# Nanobody variants against a DinB-like domain-containing protein

Target, a DinB-like domain-containing protein: MEKKAMLKEMEETMTGWTEVLSSFNQEQLNMVPFEGSWTAGQIAKHLIMANFGFLEVLNGTEGETDRPADQKVARIKSDFLDFTTKMQSPDFILPKAIDYDKGILVSNIEELRGKLTEVILSSDLTKTCLAFEMPVYGYFTRWEAIYFVIYHSQRHLNQLKNIAKN

Starting nanobody, numbered sequentially along its chain: EVQLVESGGGLVQPGRSLTLSCAASGFTSDDDVMGWYRQAPGKQRELVAAILLPSTDYIDSVRGRFTISRDNAKNSIYLQMNSLRPEDTALYYCARIVINFGIGRIRVYWGQGTQVTVSS

Here is the predicted structure of the unmutated complex.
Amino acid sequence: MEKKAMLKEMEETMTGWTEVLSSFNQEQLNMVPFEGSWTAGQIAKHLIMANFGFLEVLNGTEGETDRPADQKVARIKSDFLDFTTKMQSPDFILPKAIDYDKGILVSNIEELRGKLTEVILSSDLTKTCLAFEMPVYGYFTRWEAIYFVIYHSQRHLNQLKNIAKN
Amino acid sequence: EVQLVESGGGLVQPGRSLTLSCAASGFTSDDDVMGWYRQAPGKQRELVAAILLPSTDYIDSVRGRFTISRDNAKNSIYLQMNSLRPEDTALYYCARIVINFGIGRIRVYWGQGTQVTVSS
């Protein structure tokens, strides 16, 4: 387990996000790209909310780990990076009239990157995060929770790139 | 929001099988957790099976007997219940489990429920 490889992958993922978001203008960001899809802005907002929520878990109550600290990483990766499952947009949970601001979204992703970097560098990643039991996966170590953030972000980055091609 | 409609409940003898279905109006994201909860008379609802992408999990009392599955083309999830026992008697709810790590850990959106009664 190497923090250097994790940092590199996190940085590449977040940089990829800001690069692809920056390729949208404000109209494109808030336009439904095809029937039944979220807008690029909605995808970005959903990701930002989820990942800031995970920062709370990463900084929360911890306990000892009685298993390999990276035990669940391969399963999470396989689950989230299998793009053969077709993505269909739900009926919107968010109000349809909300326009998102590109500058704010990019700024939030930069803040997230900085806070994740701080956790990676300053924390014992082998400890179990006890603040939240993830449905399906159970409790994560910090190592596993950070890779969950990375792979979840990569899955949505793929979604965002597909929208950008249209 | 997403509306959830369960079906497939009924009265069955111990050892028999049932398949529960849940149709969602609208589409849920494949990175949402979907699940089945049950509530026996006088007890709190409990999560019995959950699915996120292809990965599944179960409470110990149903593991090996129940199988959750998802059909994204039909916007539906299913619970195959085999080797049913009287203690499986409950009102079964389809659920969308939304994780908000910043405000309360989980928000669950429920269907109306379908009754399963296992009785000799």
């Amino acid at each position: 387990m190497e923090k250097k490889a994790m940092l590199k992958e996190m940085e590449e993922t977040m940089t990829g996000w800001t690069e692809v978001l920056s390729s949208f203008n404000q109209e494109q960001l808030n336009m439904v790209p095809f029937e039944g899809s979220w807008t690029a802005g909605q995808i970005a907002k959903h990701l930002i909310m989820a990942n800031f929520g995970f920062l709370e878990v990463l900084n929360g109550t911890e306990g000892e780990t009685d298993r390999p600290a990276d035990q669940k990483v391969a399963r999470i990766k396989s689950d989230f990076l299998d793009f053969t499952t077709k993505m269909q947009s739900p009926d919107f949970i968010l109000p349809k009239a909300i326009d998102y601001d590109k500058g704010i979204l990019v700024s939030n992703i930069e803040e997230l990157r900085g806070k994740l970097t701080e956790v990676i560098l300053s924390s014992d990643l082998t400890k179990t995060c006890l603040a939240f039991e993830m449905p399906v996966y159970g409790y994560f170590t910090r190592w596993e929770a950070i890779y969950f953030v990375i792979y979840h972000s990569q899955r949505h980055l793929n979604q965002l790139k597909n929208i950008a091609k249209n | 929001e997403v509306q959830l409609v369960e079906s497939g409940g009924g009265l069955v003898q111990p050892g028999r099988s049932l398949t529960l279905s849940c149709a969602a109006s609208g589409f849920t994201s494949d990175d949402d957790v979907m699940g089945w909860y049950r509530q026996a008379p006088g007890k709190q609802r409990e999560l019995v099976a959950a699915i996120l992408l292809p990965s599944t999990d179960y409470i110990d009392s149903v593991r090996g007997r129940f199988t959750i599955s998802r059909d994204n083309a039909k916007n539906s999830i299913y619970l195959q219940m085999n080797s049913l026992r009287p203690e499986d008697t409950a009102l079964y709810y389809c659920a969308r489990i939304v994780i908000n790590f910043g405000i309360g850990r989980i928000r669950v959106y429920w269907g109306q429920g379908t009754q399963v009664t296992v009785s000799s």

All structures and binding outcomes here were computed, and none was measured.

## F27L and T56N

The first candidate combined F27L in CDR1 with T56N in CDR2. Phe27 had grazed the target's Ser89 and Asp91, while the Thr56 backbone hydrogen-bonded to target Arg75. Predicted affinity decreased sharply, and the starting design remained the baseline. No reliable pose emerged to explain the loss.

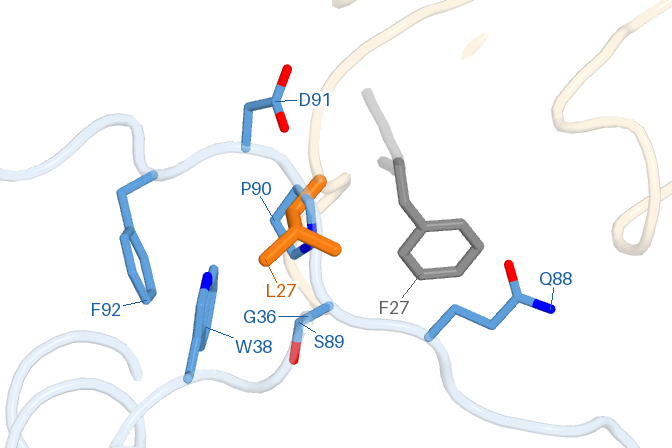
F27L overlaid on the baseline pose, with the old side chain gray, the new one orange, and target residues including Ser89 and Asp91 blue. Throughout, dashed lines are the polar contacts of just the one model drawn; the text counts only contacts that most of the models share.

## S55G and G102S

S55G removed a CDR2 hydroxyl, and G102S added one in CDR3. Ser55 had hydrogen-bonded to target Arg75 and Asp79; Gly102 had brushed target Gly53 and Glu56. This candidate ranked far worse. It could not be placed confidently, though losing the serine's bonds was a plausible cause.

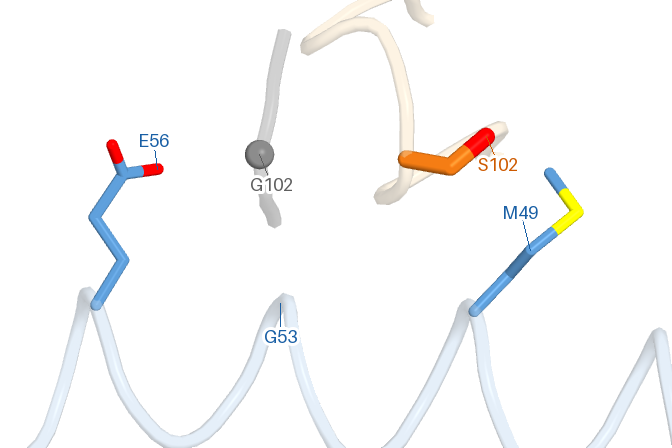
G102S overlaid on the baseline pose beside target Met49, Gly53 and Glu56.

## I51L and I97E

I51L in CDR2 and I97E in CDR3 replaced isoleucines that lightly touched target Val136 and Pro135, respectively. A large decrease in predicted affinity followed. The pose was uncertain, but a charge may have been costly in such nonpolar surroundings.

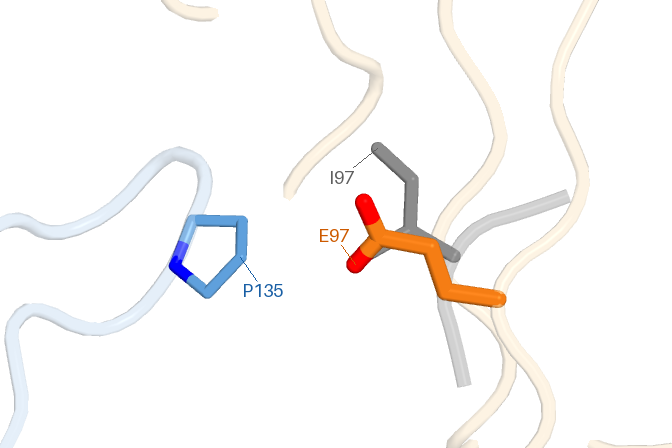
I97E overlaid on the baseline pose near target Pro135.

## S55K and I97L

S55K replaced the serine bonded to target Arg75 and Asp79, and I97L altered the slight contact with target Pro135. The candidate ranked worse than the baseline. No dependable pose was found; lysine may have been too long for the serine's site.

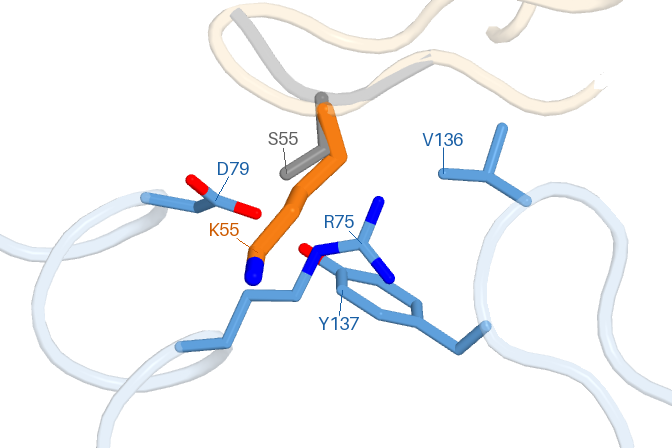
S55K overlaid on the baseline pose among target Arg75, Asp79, Val136 and Tyr137.

## V33M and F101R

V33M lengthened a CDR1 residue resting on target Pro135, while F101R replaced a CDR3 ring lying against target Gly53 and Phe54. Predicted affinity decreased greatly. Without a trustworthy pose, crowding by methionine and burial of arginine's charge both remained conjectures.

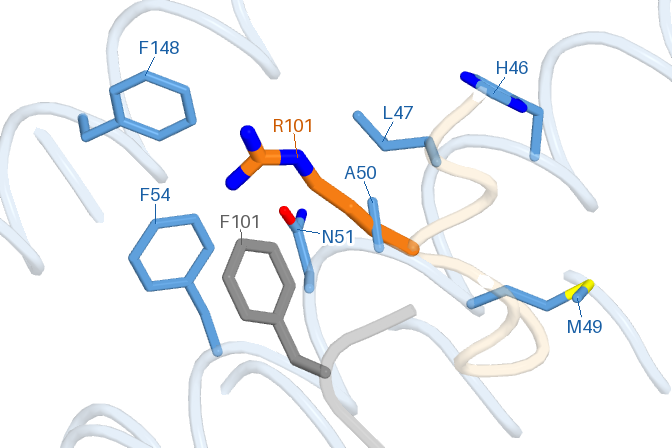
F101R overlaid on the baseline pose near target His46, Ala50 and Phe54.

## F101P and R105S

F101P removed the same ring. R105S shortened a CDR3 arginine that had formed a salt bridge with target Glu56, bonded to the target's Ala131 backbone and leaned on its Phe132. The pair ranked worse. Smaller side chains probably surrendered contacts, although no confident structure showed this.

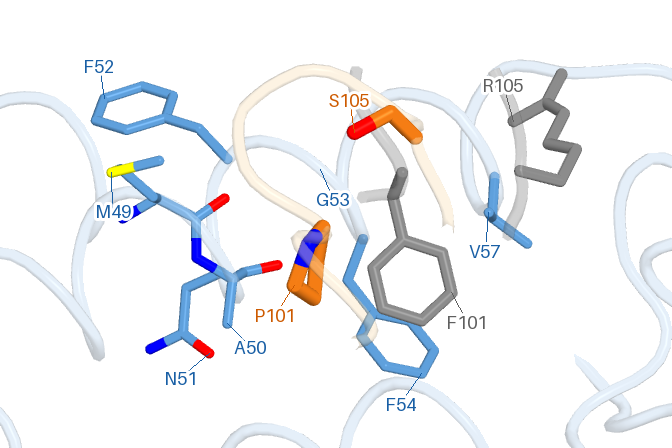
F101P and R105S overlaid on the baseline pose, with target Gly53, Phe54 and Val57.

## F27M and R96I

F27M exchanged the ring skimming target Ser89 and Asp91 for a flexible chain, and R96I replaced a CDR3 residue with no steady target partner. Predicted affinity decreased. The pose was unresolved, and the sparse original contacts offered no explanation.

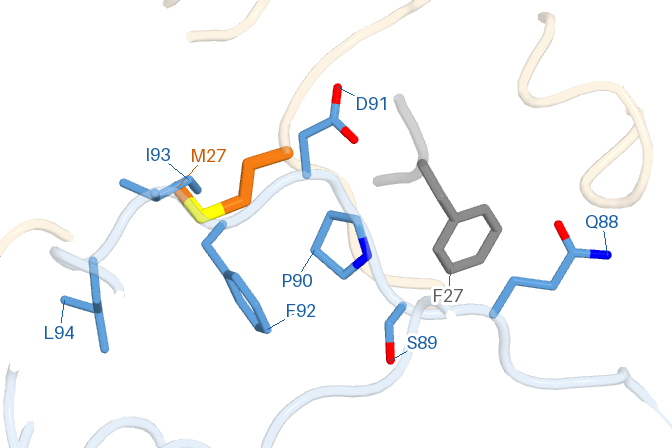
F27M overlaid on the baseline pose along the target loop from Gln88 to Leu94.

## F27H and P54K

F27H put a polar ring at the same lightly touching position, while P54K replaced a CDR2 proline resting against target Asp79. The candidate ranked far better and became the baseline. His27 settled against target Ser89, and Lys54 formed a salt bridge with target Asp82. A long, positive side chain plausibly suited this acidic patch, though neither change was tested alone.

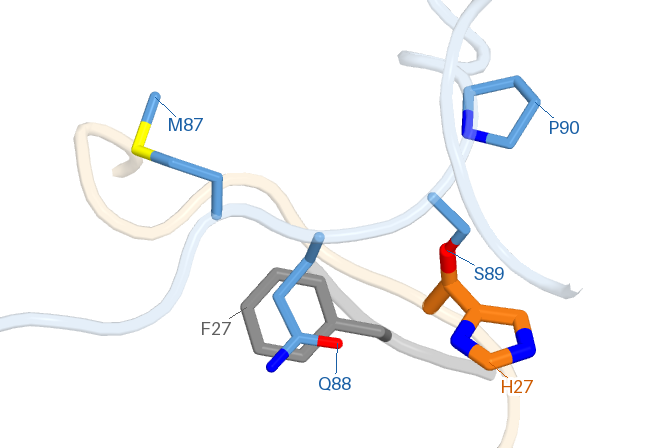
F27H beside target Met87, Gln88, Ser89 and Pro90.

## S55Y and D57M

Within CDR2, S55Y enlarged the partner of target Arg75 and Asp79, and D57M replaced an aspartate that had lain against target Val136 in the starting design. Predicted affinity decreased steeply. No reliable pose resulted, but tyrosine may not have fitted where serine did.

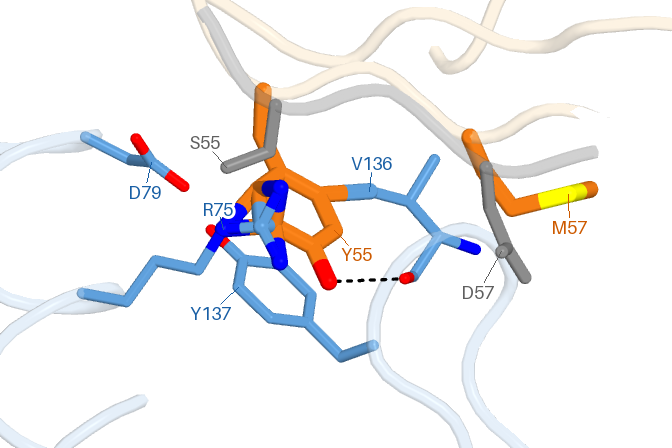
S55Y and D57M with target Arg75, Asp79, Val136 and Tyr137.

## D31Q and R105W

D31Q neutralized a CDR1 residue hydrogen-bonded to target His152 and His156. R105W replaced an arginine that by now only grazed target Phe132. The ranking was essentially unchanged, and the baseline stayed. Gln31 kept those bonds and pressed against His156, while Trp105 found no lasting contact. An amide could apparently stand in for the carboxylate here.

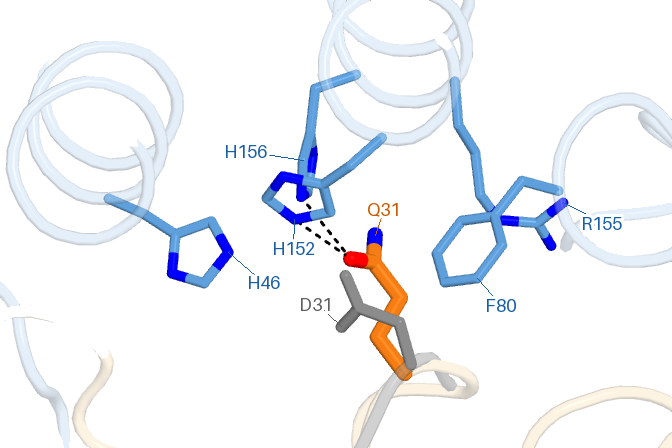
D31Q among target His46, His152, Arg155 and His156.

## L52H and S55W

L52H replaced a CDR2 leucine nestled against target Val136 and Tyr137, and S55W replaced the serine bonded to target Arg75 and Asp79. This candidate ranked far worse. His52 touched target Phe80 and bonded to Tyr137; Trp55 spread across target Lys72, Arg75, Val136 and Tyr137, bonding to the Val136 backbone. However, the serine's bonds vanished, as did binder Thr56's backbone bond to Arg75. Added packing apparently could not replace that polar network.

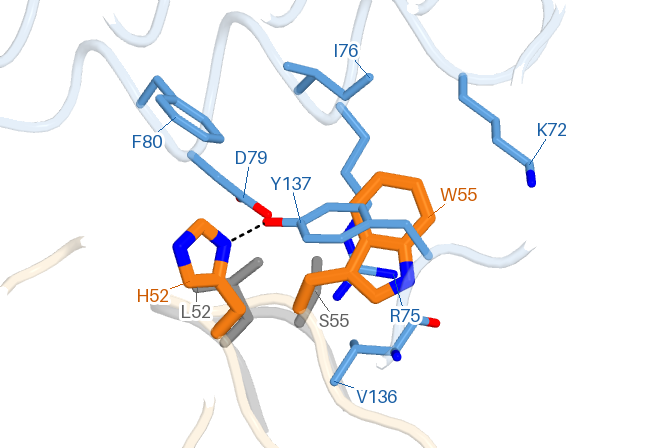
S55W and L52H with target Arg75, Asp79, Phe80, Val136 and Tyr137.

## H27F and G104M

H27F restored phenylalanine where histidine had touched target Ser89, and G104M added a side chain at a CDR3 position without steady contact. Predicted affinity increased, and both changes entered the baseline. Phe27 lay along target Gln88, Ser89 and Pro90, while Met104 reached target Gly53, Phe54, Val57 and Phe132. Covering that hydrophobic patch with flexible methionine probably helped, although the contributions were not separated.

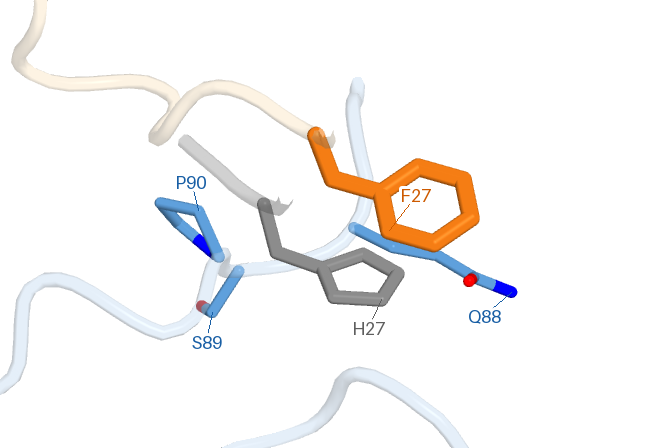
H27F against target Gln88, Ser89 and Pro90.

## D31Q and I99W

D31Q was next paired with I99W in CDR3. Asp31 had bonded to target His46, His152 and His156, and Ile99 had rested on target Met134 and Pro135. The result ranked far worse. Trp99 kept those partners and reached target Phe148, but Gln31 made only glancing contacts. Since glutamine had been tolerated earlier, the bulky indole may have displaced CDR1, though the baseline also differed.

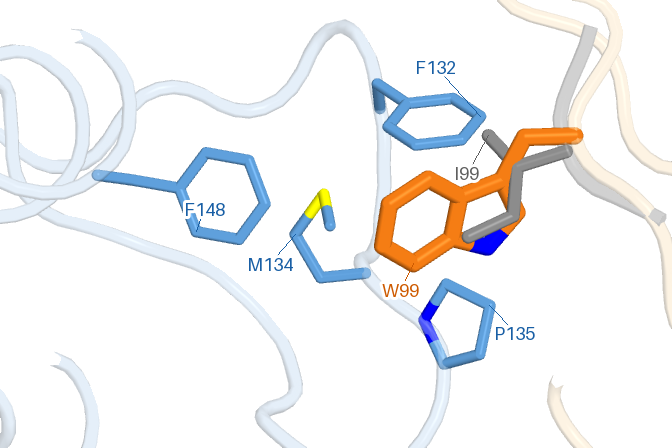
I99W among target Phe132, Met134, Pro135 and Phe148.

## F27H and R96I

F27H altered the ring along target Gln88, Ser89 and Pro90, and R96I replaced an arginine now touching target Phe92. Predicted affinity held about level, so neither was kept. His27 only skimmed the loop, while binder Ile96, Val98 and Tyr109 gathered on Phe92. Gains there may have offset the looser ring contact.

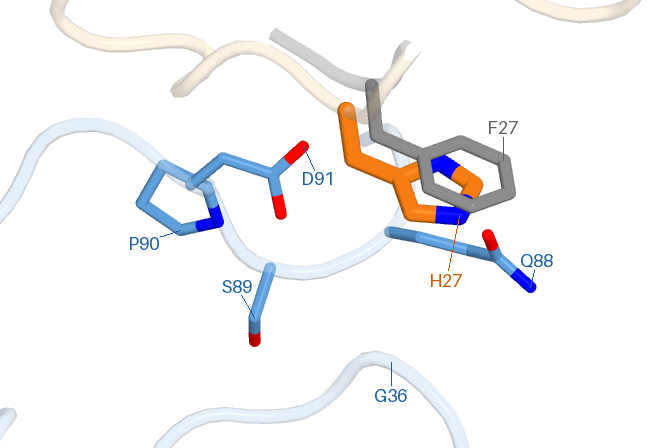
F27H near target Gln88, Ser89, Pro90 and Asp91.

## D30V and I106A

D30V replaced a CDR1 aspartate that touched target Lys86, bonded to the target's Met87 backbone and formed a salt bridge with its Arg155. I106A trimmed a CDR3 contact with target Phe132 and Pro135. The candidate ranked about the same and was not carried forward. Val30 lay against Met87 and Arg155, while Ala106 had no steady partner. The lost interactions seemed dispensable, or were balanced by new packing.

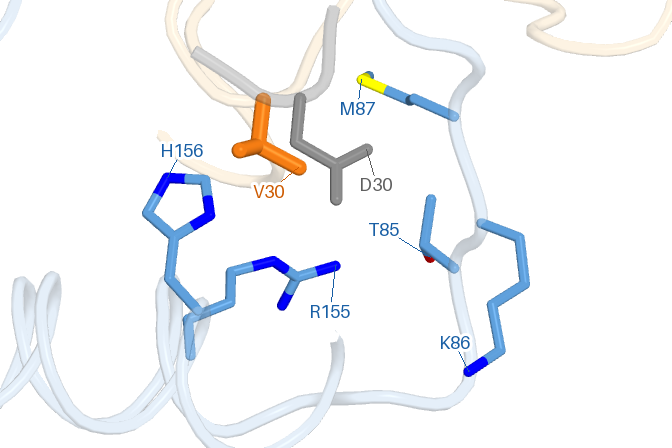
D30V beside target Lys86, Met87 and Arg155.

## L52V and S55G

L52V shortened the leucine on target Val136 and Tyr137, and S55G removed the side chain bonded to target Arg75 and Asp79. Predicted affinity decreased markedly. Val52 kept its partners, but Gly55 made no hydrogen bonds, and binder Asp30 and Lys54 lost their respective links to target Arg155 and Ser78. The missing hydroxyl seemed the likelier cause.

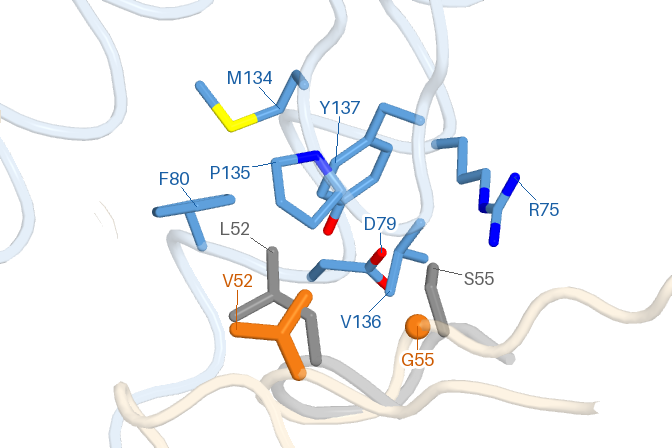
L52V and S55G with target Arg75, Asp79, Val136 and Tyr137.

## A50Y and L52M

A50Y enlarged a CDR2 alanine that scarcely reached target Val136, while L52M replaced the leucine against target Val136 and Tyr137. The pair ranked far worse. Tyr50 met target Pro135 and Val136, but Met52 lost Tyr137, and binder Asp57 and Ile99 parted from target Val136 and Met134, respectively. Tyrosine may have wedged its neighbors away.

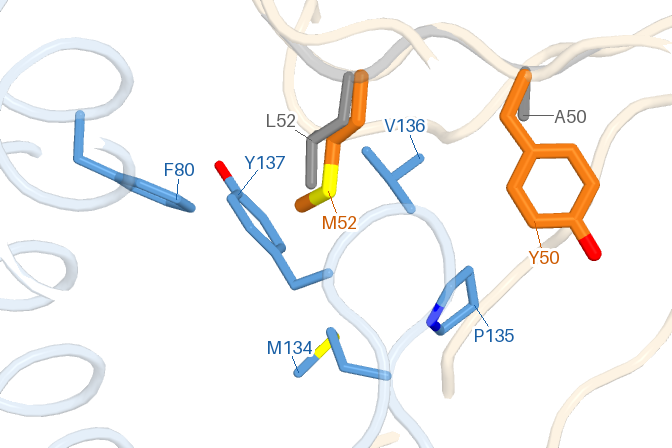
L52M and A50Y near target Met134, Pro135, Val136 and Tyr137.

## The resulting design and what the predictions favored

The best design came from the H27F and G104M candidate. It ranked far better than the start, differing from it only by P54K and G104M.

Final sequence: EVQLVESGGGLVQPGRSLTLSCAASGFTSDDDVMGWYRQAPGKQRELVAAILLKSTDYIDSVRGRFTISRDNAKNSIYLQMNSLRPEDTALYYCARIVINFGIMRIRVYWGQGTQVTVSS

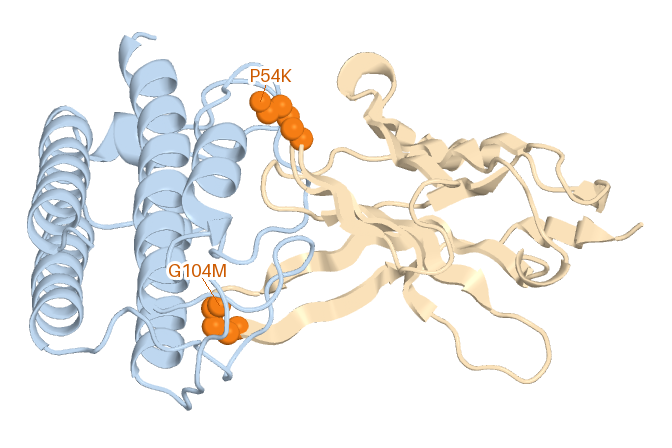
The whole final complex, with the target pale blue, the binder pale orange and the side chains that differ from the start as orange spheres.

Because changes came in pairs, preferences at single positions remained inferences. In CDR2, the predictions favored a positive Lys54 facing target Asp82, an aliphatic Leu52 on target Val136 and Tyr137, and a small, hydrogen-bonding Ser55 beside target Arg75 and Asp79. Every candidate that replaced this serine ranked worse.

In CDR3, they favored hydrophobic side chains: Phe101 and Met104 around target Phe54, and the moderately sized Ile99 on target Met134 and Pro135. In CDR1, they favored a residue at position 31 that kept hydrogen bonds to the target's histidines. Binder positions 27, 30, 96, 105 and 106 tolerated some changes, depending on context.

The predictions argued against removing or enlarging the binder's Ser55 side chain, giving up its ring at position 101, or placing large aromatics at positions 50 and 99, where new contacts came with the loss of established ones.